The binder covered a largely nonpolar surface of a cupin type-1 domain-containing protein from Didymodactylos carnosus. This surface combined strands bearing aromatic side chains with leucine-rich helices and loops, and had charged residues along its rim.

Target sequence: MFILLNSIYFTSSAAVTPSTAHLLDIKDSLGELDRESKLTANDTVFDFLNPPPTAILKGNDGRLILAQGITFPAVINLHTAFAVGFMNPCALNTPHTHPRATEFFYLIEGEVQTGLYQENGANFTTHQLRAGMATVFPLGGIHFQYNLSCKKATFIAAFNSEDPGVQTTAVSLFRHLPVDVIVASLAGKLTRPQVVALQKSILEALDNPSQGLAECRKRCNI

Starting binder, a helical miniprotein of 63 residues: MSLSDLKEALENGKSPADAILEQIAKLVDKGDDESMSYAIQFLEMLIASPDAFVEILKKHGLI

A model of the two together, with the target as the first chain:
């Protein structure tokens, strides 16, 4: 019975990016009853196997799929988002923060090395996670995940904001800061020309999961 | 590029931060695309935690 009903409507599996007008209408609700009255049935289900194209963040060495306010209308004003991440062997989610959310991270498959540095004066926390393990990356804390294994890793993450945001440390520090501020911040340990060269080479953080160290790939014969 | 140069600097008594900064400087001076990719990765880990990066590399047998 259930399979037959879904088979009758199965052609609706194509994921449609929500229109800006629809998203804004939901966001501008007077209260929960008003918000619910604007949701369609399709707005309340997110298929991570067939997501809207705008929910897919392809990296150089994996991908992230984000169900958040702009890709999953049902979570607008509910203070939650959810991600699935696929990391190839030796892939790195580069050090970053989430400006508006704490992340609850759970490893479904494989192994990853995590790191967390919350603020000046905190201890640095690292863990080798195996499948079934979880950790928390508090709001604003610098964190990363590194698949230093020779197997694929799959994770899920929950956020306490429908708009977590992301700030990668290299982009924030180097691409957008004045050269003289960077040189001074590193106590002159990099010269002005070296800093300029780094600025020119830094790409936006949209390439995560990124390729990690060549030595890891060599060890894995990949 | 070579984690062996980083390992050598650490064995010569440099702190993790200084060793990583030295490698960034060398890689930027070399300037080819592969070297710059390594330099950016080292820079990202320097910003996060140089000590933790070295610890992780040792734990995984990469240095």
């Amino acid at each position: 019975m259930f399979i037959l009903l879904n088979s009758i409507y199965f052609t609706s599996s194509a994921a449609v990016t929500p229109s800006t007008a629809h998203l804004l209408d939901i966001k501008d609700s007077l209260g929960e009853l008003d918000r619910e009255s604007k949701l369609t049935a399709n707005d309340t289900v997110f298929d991570f196997l067939n997501p809207p194209p705008t929910a897919i963040l392809k990296g150089n060495d994996g991908r992230l799929i984000l169900a958040q306010g702009i890709t999953f209308p049902a979570v607008i004003n509910l203070h939650t988002a959810f991600a699935v991440g696929f990391m190839n062997p030796c892939a790195l989610n580069t050090p970053h923060t989430h400006p508006r959310a704490t992340e609850f991270f759970y490893l479904i498959e494989g192994e990853v090395q995590t790191g967390l540095y919350q603020e000046n004066g905190a201890n640095f926390t690292t863990h080798q996670l195996r499948a079934g393990m979880a950790t928390v990356f508090p709001l604003g804390g610098i964190h990363f995940q590194y698949n230093l294994s020779c197997k694929k890793a799959t994770f899920i993450a929950a956020f306490n904001s429908e708009d977590p945001g992301v700030q990668t440390t290299a982009v924030s520090l180097f691409r957008h800061l004045p050269v003289d501020v960077i040189v001074a911040s590193l106590a002159g340990k990099l010269t002005r020309p070296q800093v300029v060269a780094l600025q020119k080479s830094i790409l936006e953080a949209l390439d995560n999961p990124s390729q990690g160290l060549a030595e890891c790939r060599k060890r894995c014969n990949i | 590029m070579s984690l062996s140069d980083l390992k050598e600097a650490l064995e010569n008594g440099k702190s993790p931060a200084d060793a990583i900064l030295e490698q960034i400087a060398k890689l930027v001076d070399k300037g080819d695309d592969e070297s710059m990719s390594y330099a950016i990765q080292f820079l990202e880990m320097l910003i996060a935690s140089p000590d933790a990066f070295v610890e992780i590399l040792k734990k995984h047998g990469l240095i």

The binder's second helix lay against target K189, L190 and Q194. Its third ran across the middle of the site, from target L198 and L213 to P95 and F144, and its fourth reached target F124 and Q113. Nothing was tested at the bench: all structures and effects on binding came from a model. Mutations were made in the binder, and each variant was compared with the working design, the best sequence up to that point.

The first variant, Y38D+S49D+A52G, was predicted to strengthen binding. Binder Y38 had rested on target L213 and hydrogen-bonded to E215. The aspartate stayed against L213 but bonded to the backbone of target A214, a partner suited to a short polar side chain. Binder D49 kept the serine's contact with target F124, while G52 drew away from that ring and binder I56 gained contact with it. No mutation could be credited alone, and together they formed the new working design.

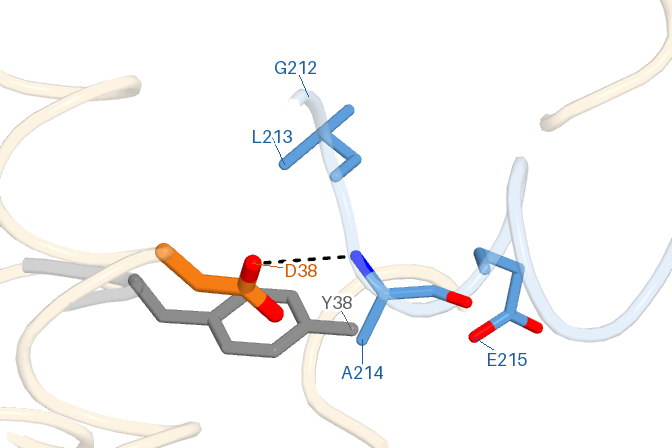
Y38D beside target L213, A214 and E215, with the old side chain gray, the new one orange and target residues blue. Each close-up shows one of several predicted models, with close polar atoms joined by dashes; the text follows the consensus of the predictions, so the two can differ.

With A25N+M36V+H60E, predicted binding was much weaker. Binder M36 had covered target A197, L198 and S201, and A25 had grazed L190 and Q194. Binder H60 had hydrogen-bonded to target Q113 and, through a backbone bond, to R219. The model could not place the variant reliably, so its contacts could not identify the cause.

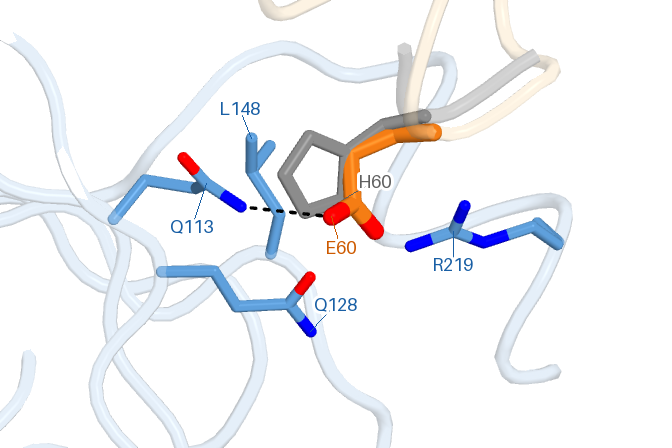
H60E with target Q113, Q128, L148 and R219.

L21H+V28F made the modelled interaction much weaker. Binder L21 had lain against target K189 and L190, and V28 against Q194 and L198. No dependable bound arrangement emerged. A polar ring at 21 or a bulky one at 28 may have fitted poorly where aliphatic side chains had met the target.

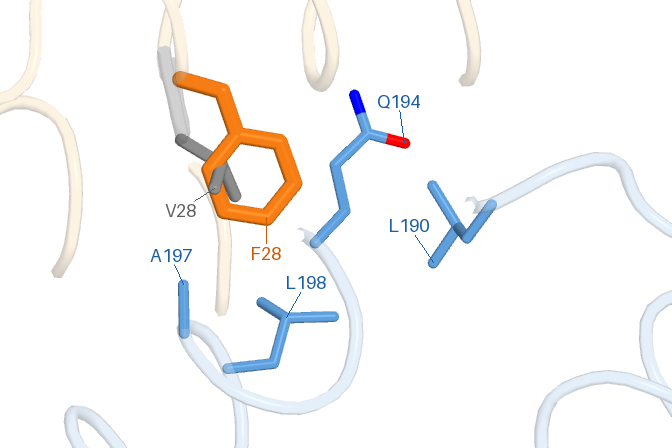
V28F with target L190, Q194, A197 and L198.

L43I+D49N left predicted binding about the same and was not kept. Isoleucine preserved the leucine's contact with target F174 and also reached L198, while asparagine met target F124 as aspartate had. The negative charge at binder position 49 therefore seemed dispensable.

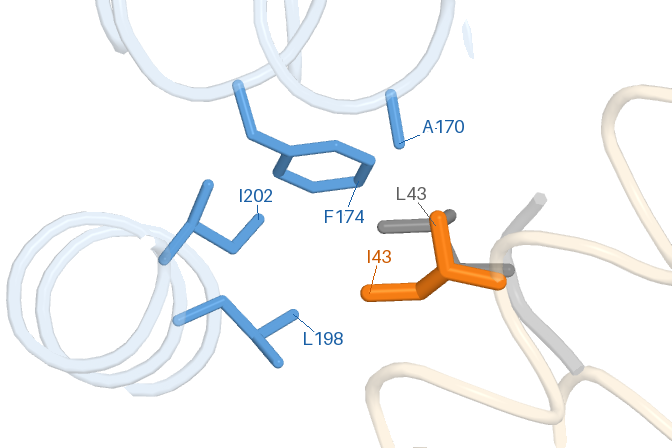
L43I with target A170, F174, L198 and I202.

For L46S+I56V+H60N, the modelled interaction was essentially unchanged, and the working design stood. Binder position 46 had no consistent partner as either residue. The shorter V56 lost target T126 but retained Q113, F124 and F144. Binder N60 reproduced the histidine's hydrogen bonds, suggesting that a neutral amide could do the same job.

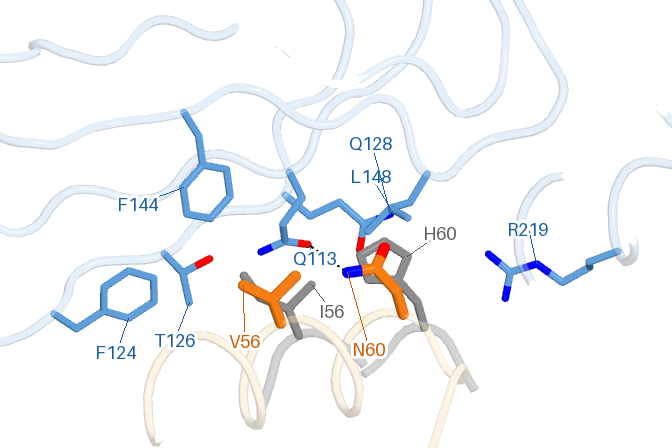
I56V and H60N with target Q113, F124, T126, F144 and R219.

Predicted binding was weaker with L57W+L62D. The tryptophan made fuller contact with target L213 than leucine had, but D62 gave up the leucine's contact with target E215 and only brushed R219. Binder H60 also lost its hydrogen bonds. An acid near E215 may have been unfavorable, or the large ring may have displaced the end of the binder.

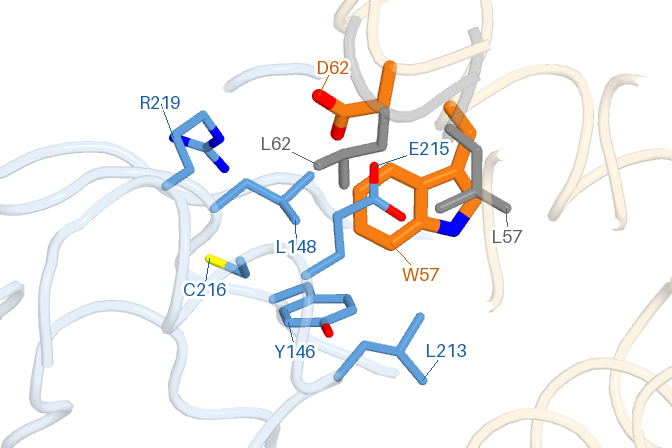
L62D and L57W with target Y146, L213, E215 and R219.

I40S+L62I was predicted to weaken binding. Binder I40 had nestled against target S201 and I202; serine hydrogen-bonded to S201 but left I202. Binder I62 still met target E215. Trading nonpolar contact for a hydrogen bond that water could equally supply was a plausible cost, although the branching at 62 may also have mattered.

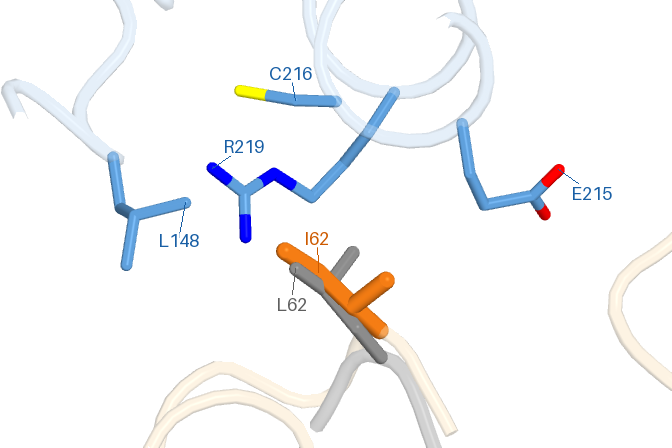
L62I with target L148, E215, C216 and R219.

The modelled interaction became far weaker with L21Q+I24Y. Both original side chains had touched target L190, and L21 had also met K189. The variant's placement was too uncertain to yield new contacts. Like L21H, it put a polar residue at 21 and an aromatic one nearby, so either polarity or crowding could have been responsible.

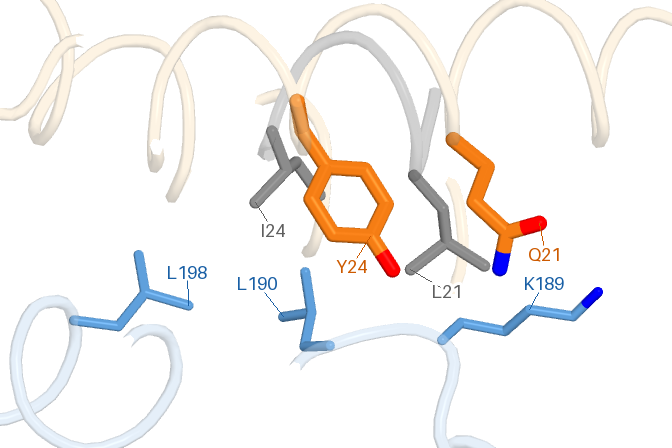
L21Q and I24Y with target K189, L190 and L198.

L43M+A48G gave weaker predicted binding. Methionine maintained the contact with target F174, but glycine lost the alanine's contacts with target P95 and F144 and merely skimmed Y117. The methyl group of binder A48 probably filled a small space between those rings, and glycine may also have loosened the helix.

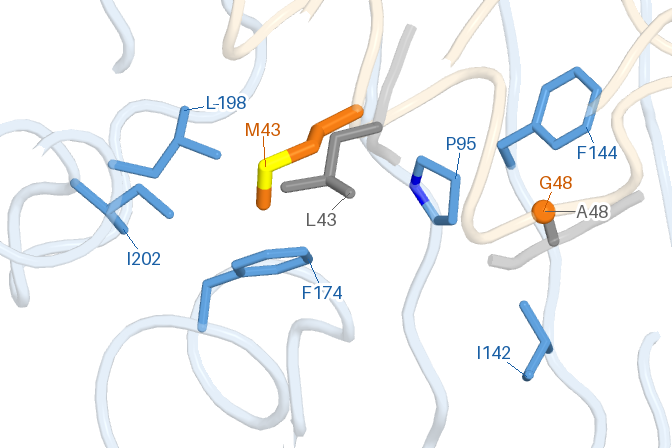
L43M and A48G with target P95, I142, F144 and F174.

M36A+I40V+D49N made no appreciable difference to predicted binding and was set aside. Binder A36 lost most of the methionine's reach over target A197, L198 and S201. V40 still met target S201 and I202, and N49 still met F124. The long side chain at 36 thus appeared unnecessary, and valine seemed to supply enough nonpolar surface at 40.

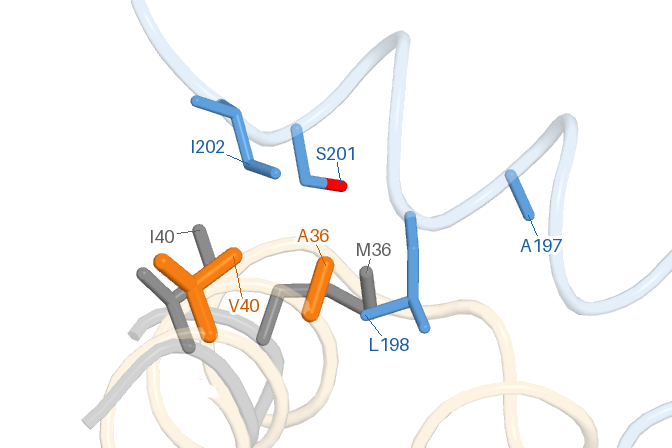
I40V and M36A with target A197, L198, S201 and I202.

With E22A+E44S, the modelled interaction grew stronger. Binder position 22 had no lasting target contact before or after. Binder E44 had pressed against target T94, P95 and A170, whereas serine touched only P95. Elsewhere, binder E34 formed a salt bridge with target R217, and F53 reached Y146. Removing a charge from mostly nonpolar surroundings may have lowered the cost of shedding water, though E44S was not tried alone. Both mutations entered the working design.

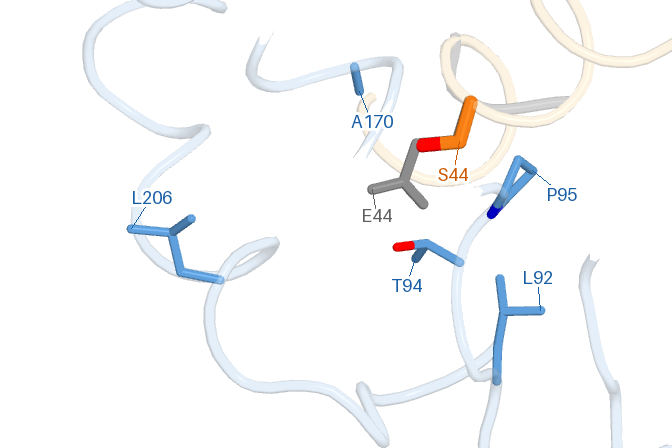
E44S with target L92, T94, P95 and A170.

Predicted binding held roughly level with L46M+I47Y, which was not adopted. Methionine, like leucine, only grazed target L186. Tyrosine kept the isoleucine's contacts with target T169 and L173 and added F174, so there was apparently room for a ring at binder position 47, without a clear benefit.

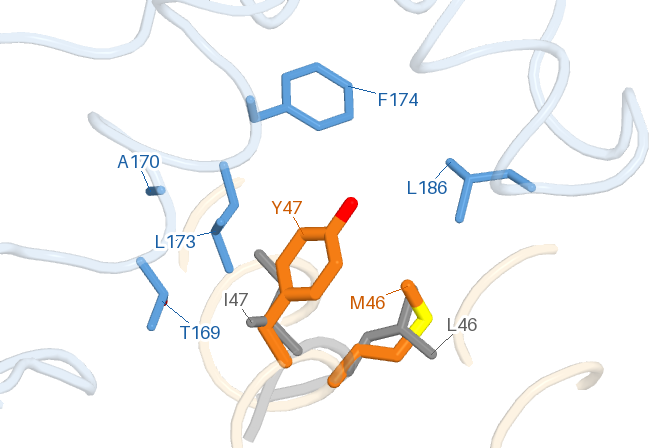
I47Y and L46M with target T169, L173, F174 and L186.

M36S+Q41R was predicted to weaken binding greatly. Serine at 36 made little contact, but so had the tolerated alanine, which pointed suspicion toward position 41. Binder Q41 had touched target L92 and hydrogen-bonded to Y146 and to the backbone of Q211 and L213. Arginine still bonded to the backbone of that loop, but lost L92 and Y146 and brought a positive charge close to target R217, probably causing repulsion.

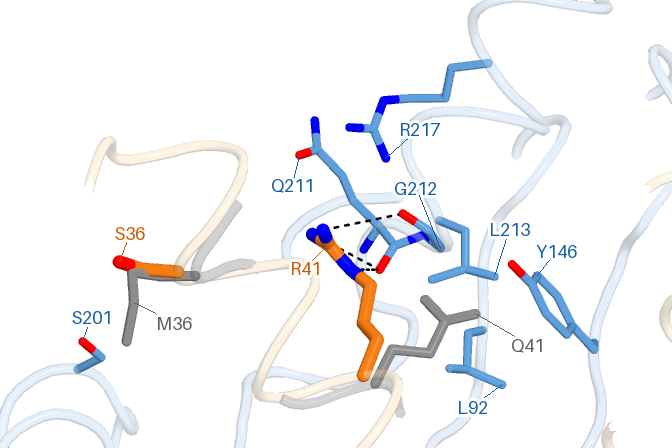
Q41R and M36S with target Y146, S201, Q211, G212 and R217.

D29S+I47V had little effect on the modelled interaction, and the working design stayed as it was. Binder S29 lost the aspartate's hydrogen bond to target Q194, and V47 kept target T169 but fell short of L173. Neither lost contact appeared essential.

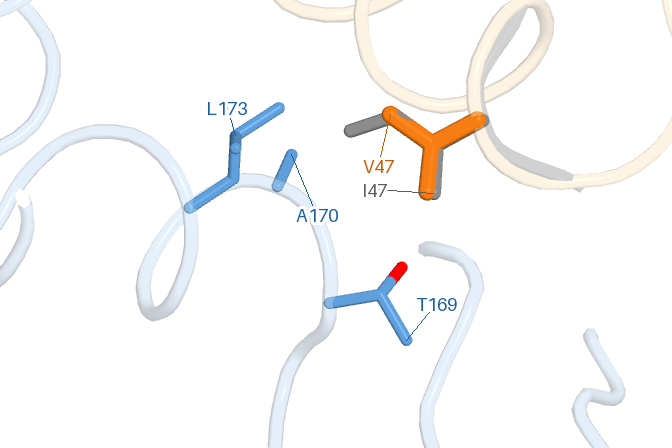
I47V with target T169, A170 and L173.

F42V+G52V led to weaker predicted binding. Binder F42 had lain on target L213, which valine scarcely reached. V52 made more contact with target F124 than glycine had, but binder I56 lost F124 and F53 lost target Y146. The loss of the ring at 42 could have explained the result, as could added bulk at 52 shifting the fourth helix.

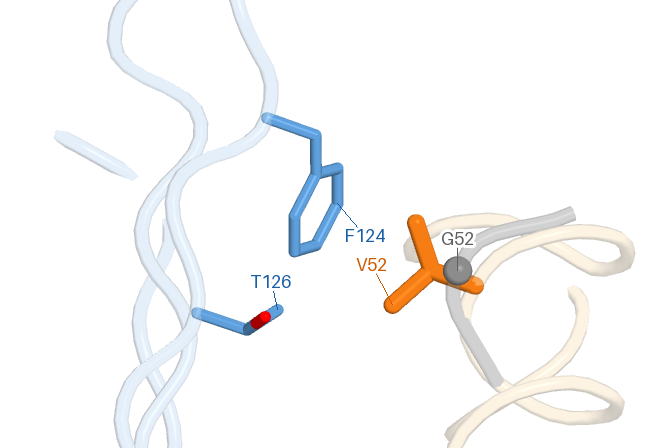
G52V with target F124 and T126.

Predicted binding was stronger with Q41T+I47L. Threonine remained against target G212 and L213, although it gave up the glutamine's hydrogen bonds and its contacts with L92 and Y146. Leucine retained target T169 and L173 and added A170. Binder S44 gained target T94, while the salt bridge from binder E34 disappeared. Leucine suits a helix better than isoleucine does, and a closer nonpolar fit may have outweighed the lost polar bonds. The pair joined the working design with their separate effects unresolved.

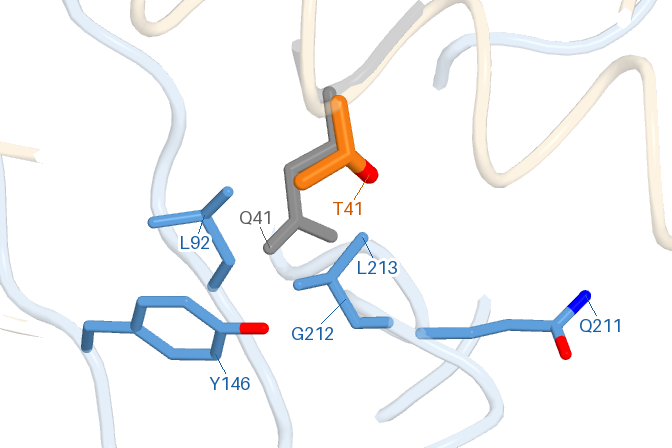
Q41T with target L92, Y146, Q211, G212 and L213.

D38W+M45V made predicted binding far weaker. Tryptophan lay against target G212 and L213 but lacked the aspartate's hydrogen bond to the A214 backbone. Binder M45 had extended among target L92, P95 and F144, whereas valine hardly reached P95. Leaving that nonpolar hollow empty was probably costly, and the lost bond may have added to the cost.

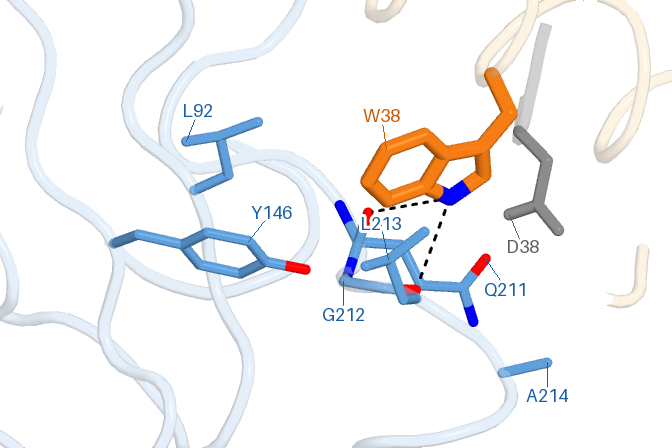
D38W with target L92, Y146, G212, L213 and A214.

With D38V+L47W+G52W, the modelled interaction was much weaker. Binder V38 lost the bond to target A214 and most of its contact with L213, and W47 kept target T169 but lost A170 and L173. W52 gained contacts with target F124, T126 and F144, including a hydrogen bond to T126. As with G52V, however, binder F53 and I56 lost target Y146 and F124, respectively, suggesting that bulk at 52 disturbed its neighbors.

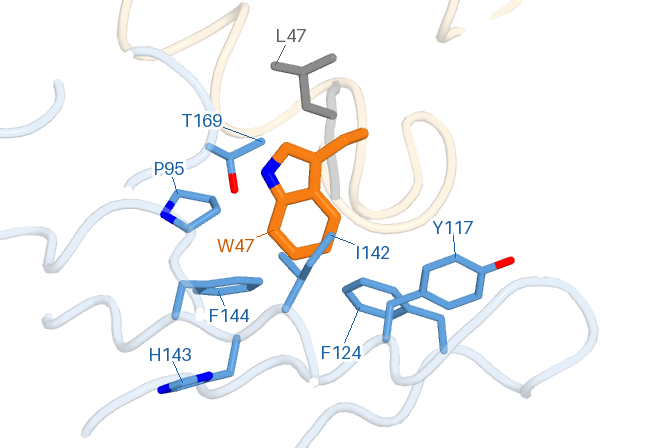
L47W with target P95, Y117, F124, F144 and T169.

The best design overall carried E22A+Y38D+Q41T+E44S+I47L+S49D+A52G. Its predicted binding was much stronger than that of the starting binder, and its interface was modelled with confidence.

Final sequence: MSLSDLKEALENGKSPADAILAQIAKLVDKGDDESMSDAITFLSMLLADPDGFVEILKKHGLI

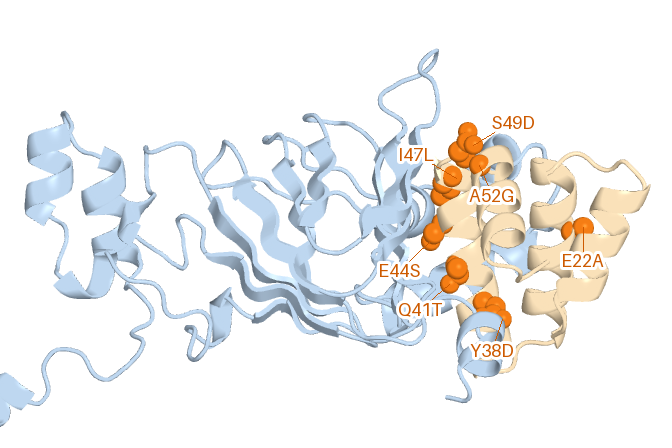
The whole final complex, with the target pale blue, the binder pale orange and side chains that differ from the start as orange spheres.

The predictions favored a binder that covered this target with well-fitted nonpolar side chains: L21, I24 and V28 over target L190 and L198, isoleucine or valine at 40 against I202, and F42 against L213. In the center they favored leucine or isoleucine at 43 against target F174, leucine at 47 against T169, A170 and L173, and M45 and A48 against P95 and F144. Short side chains were favored between these contacts: aspartate at 38 for the target's A214 backbone, threonine at 41, serine at 44 and glycine at 52. Histidine or asparagine served at 60 beside target Q113, with leucine retained at 62, while binder positions 29, 46 and 49 accepted substitutions.

Because mutations always came in groups, the warnings were inferences too. The predictions argued against polar or bulky replacements on the contact face of the second helix, a positive charge at 41 near target R217, and an acid at 62 near target E215. They also disfavored shrinking binder positions 42, 45 or 48, losing the hydrogen bond from 38, and enlarging 52, even where a larger side chain made new contacts of its own.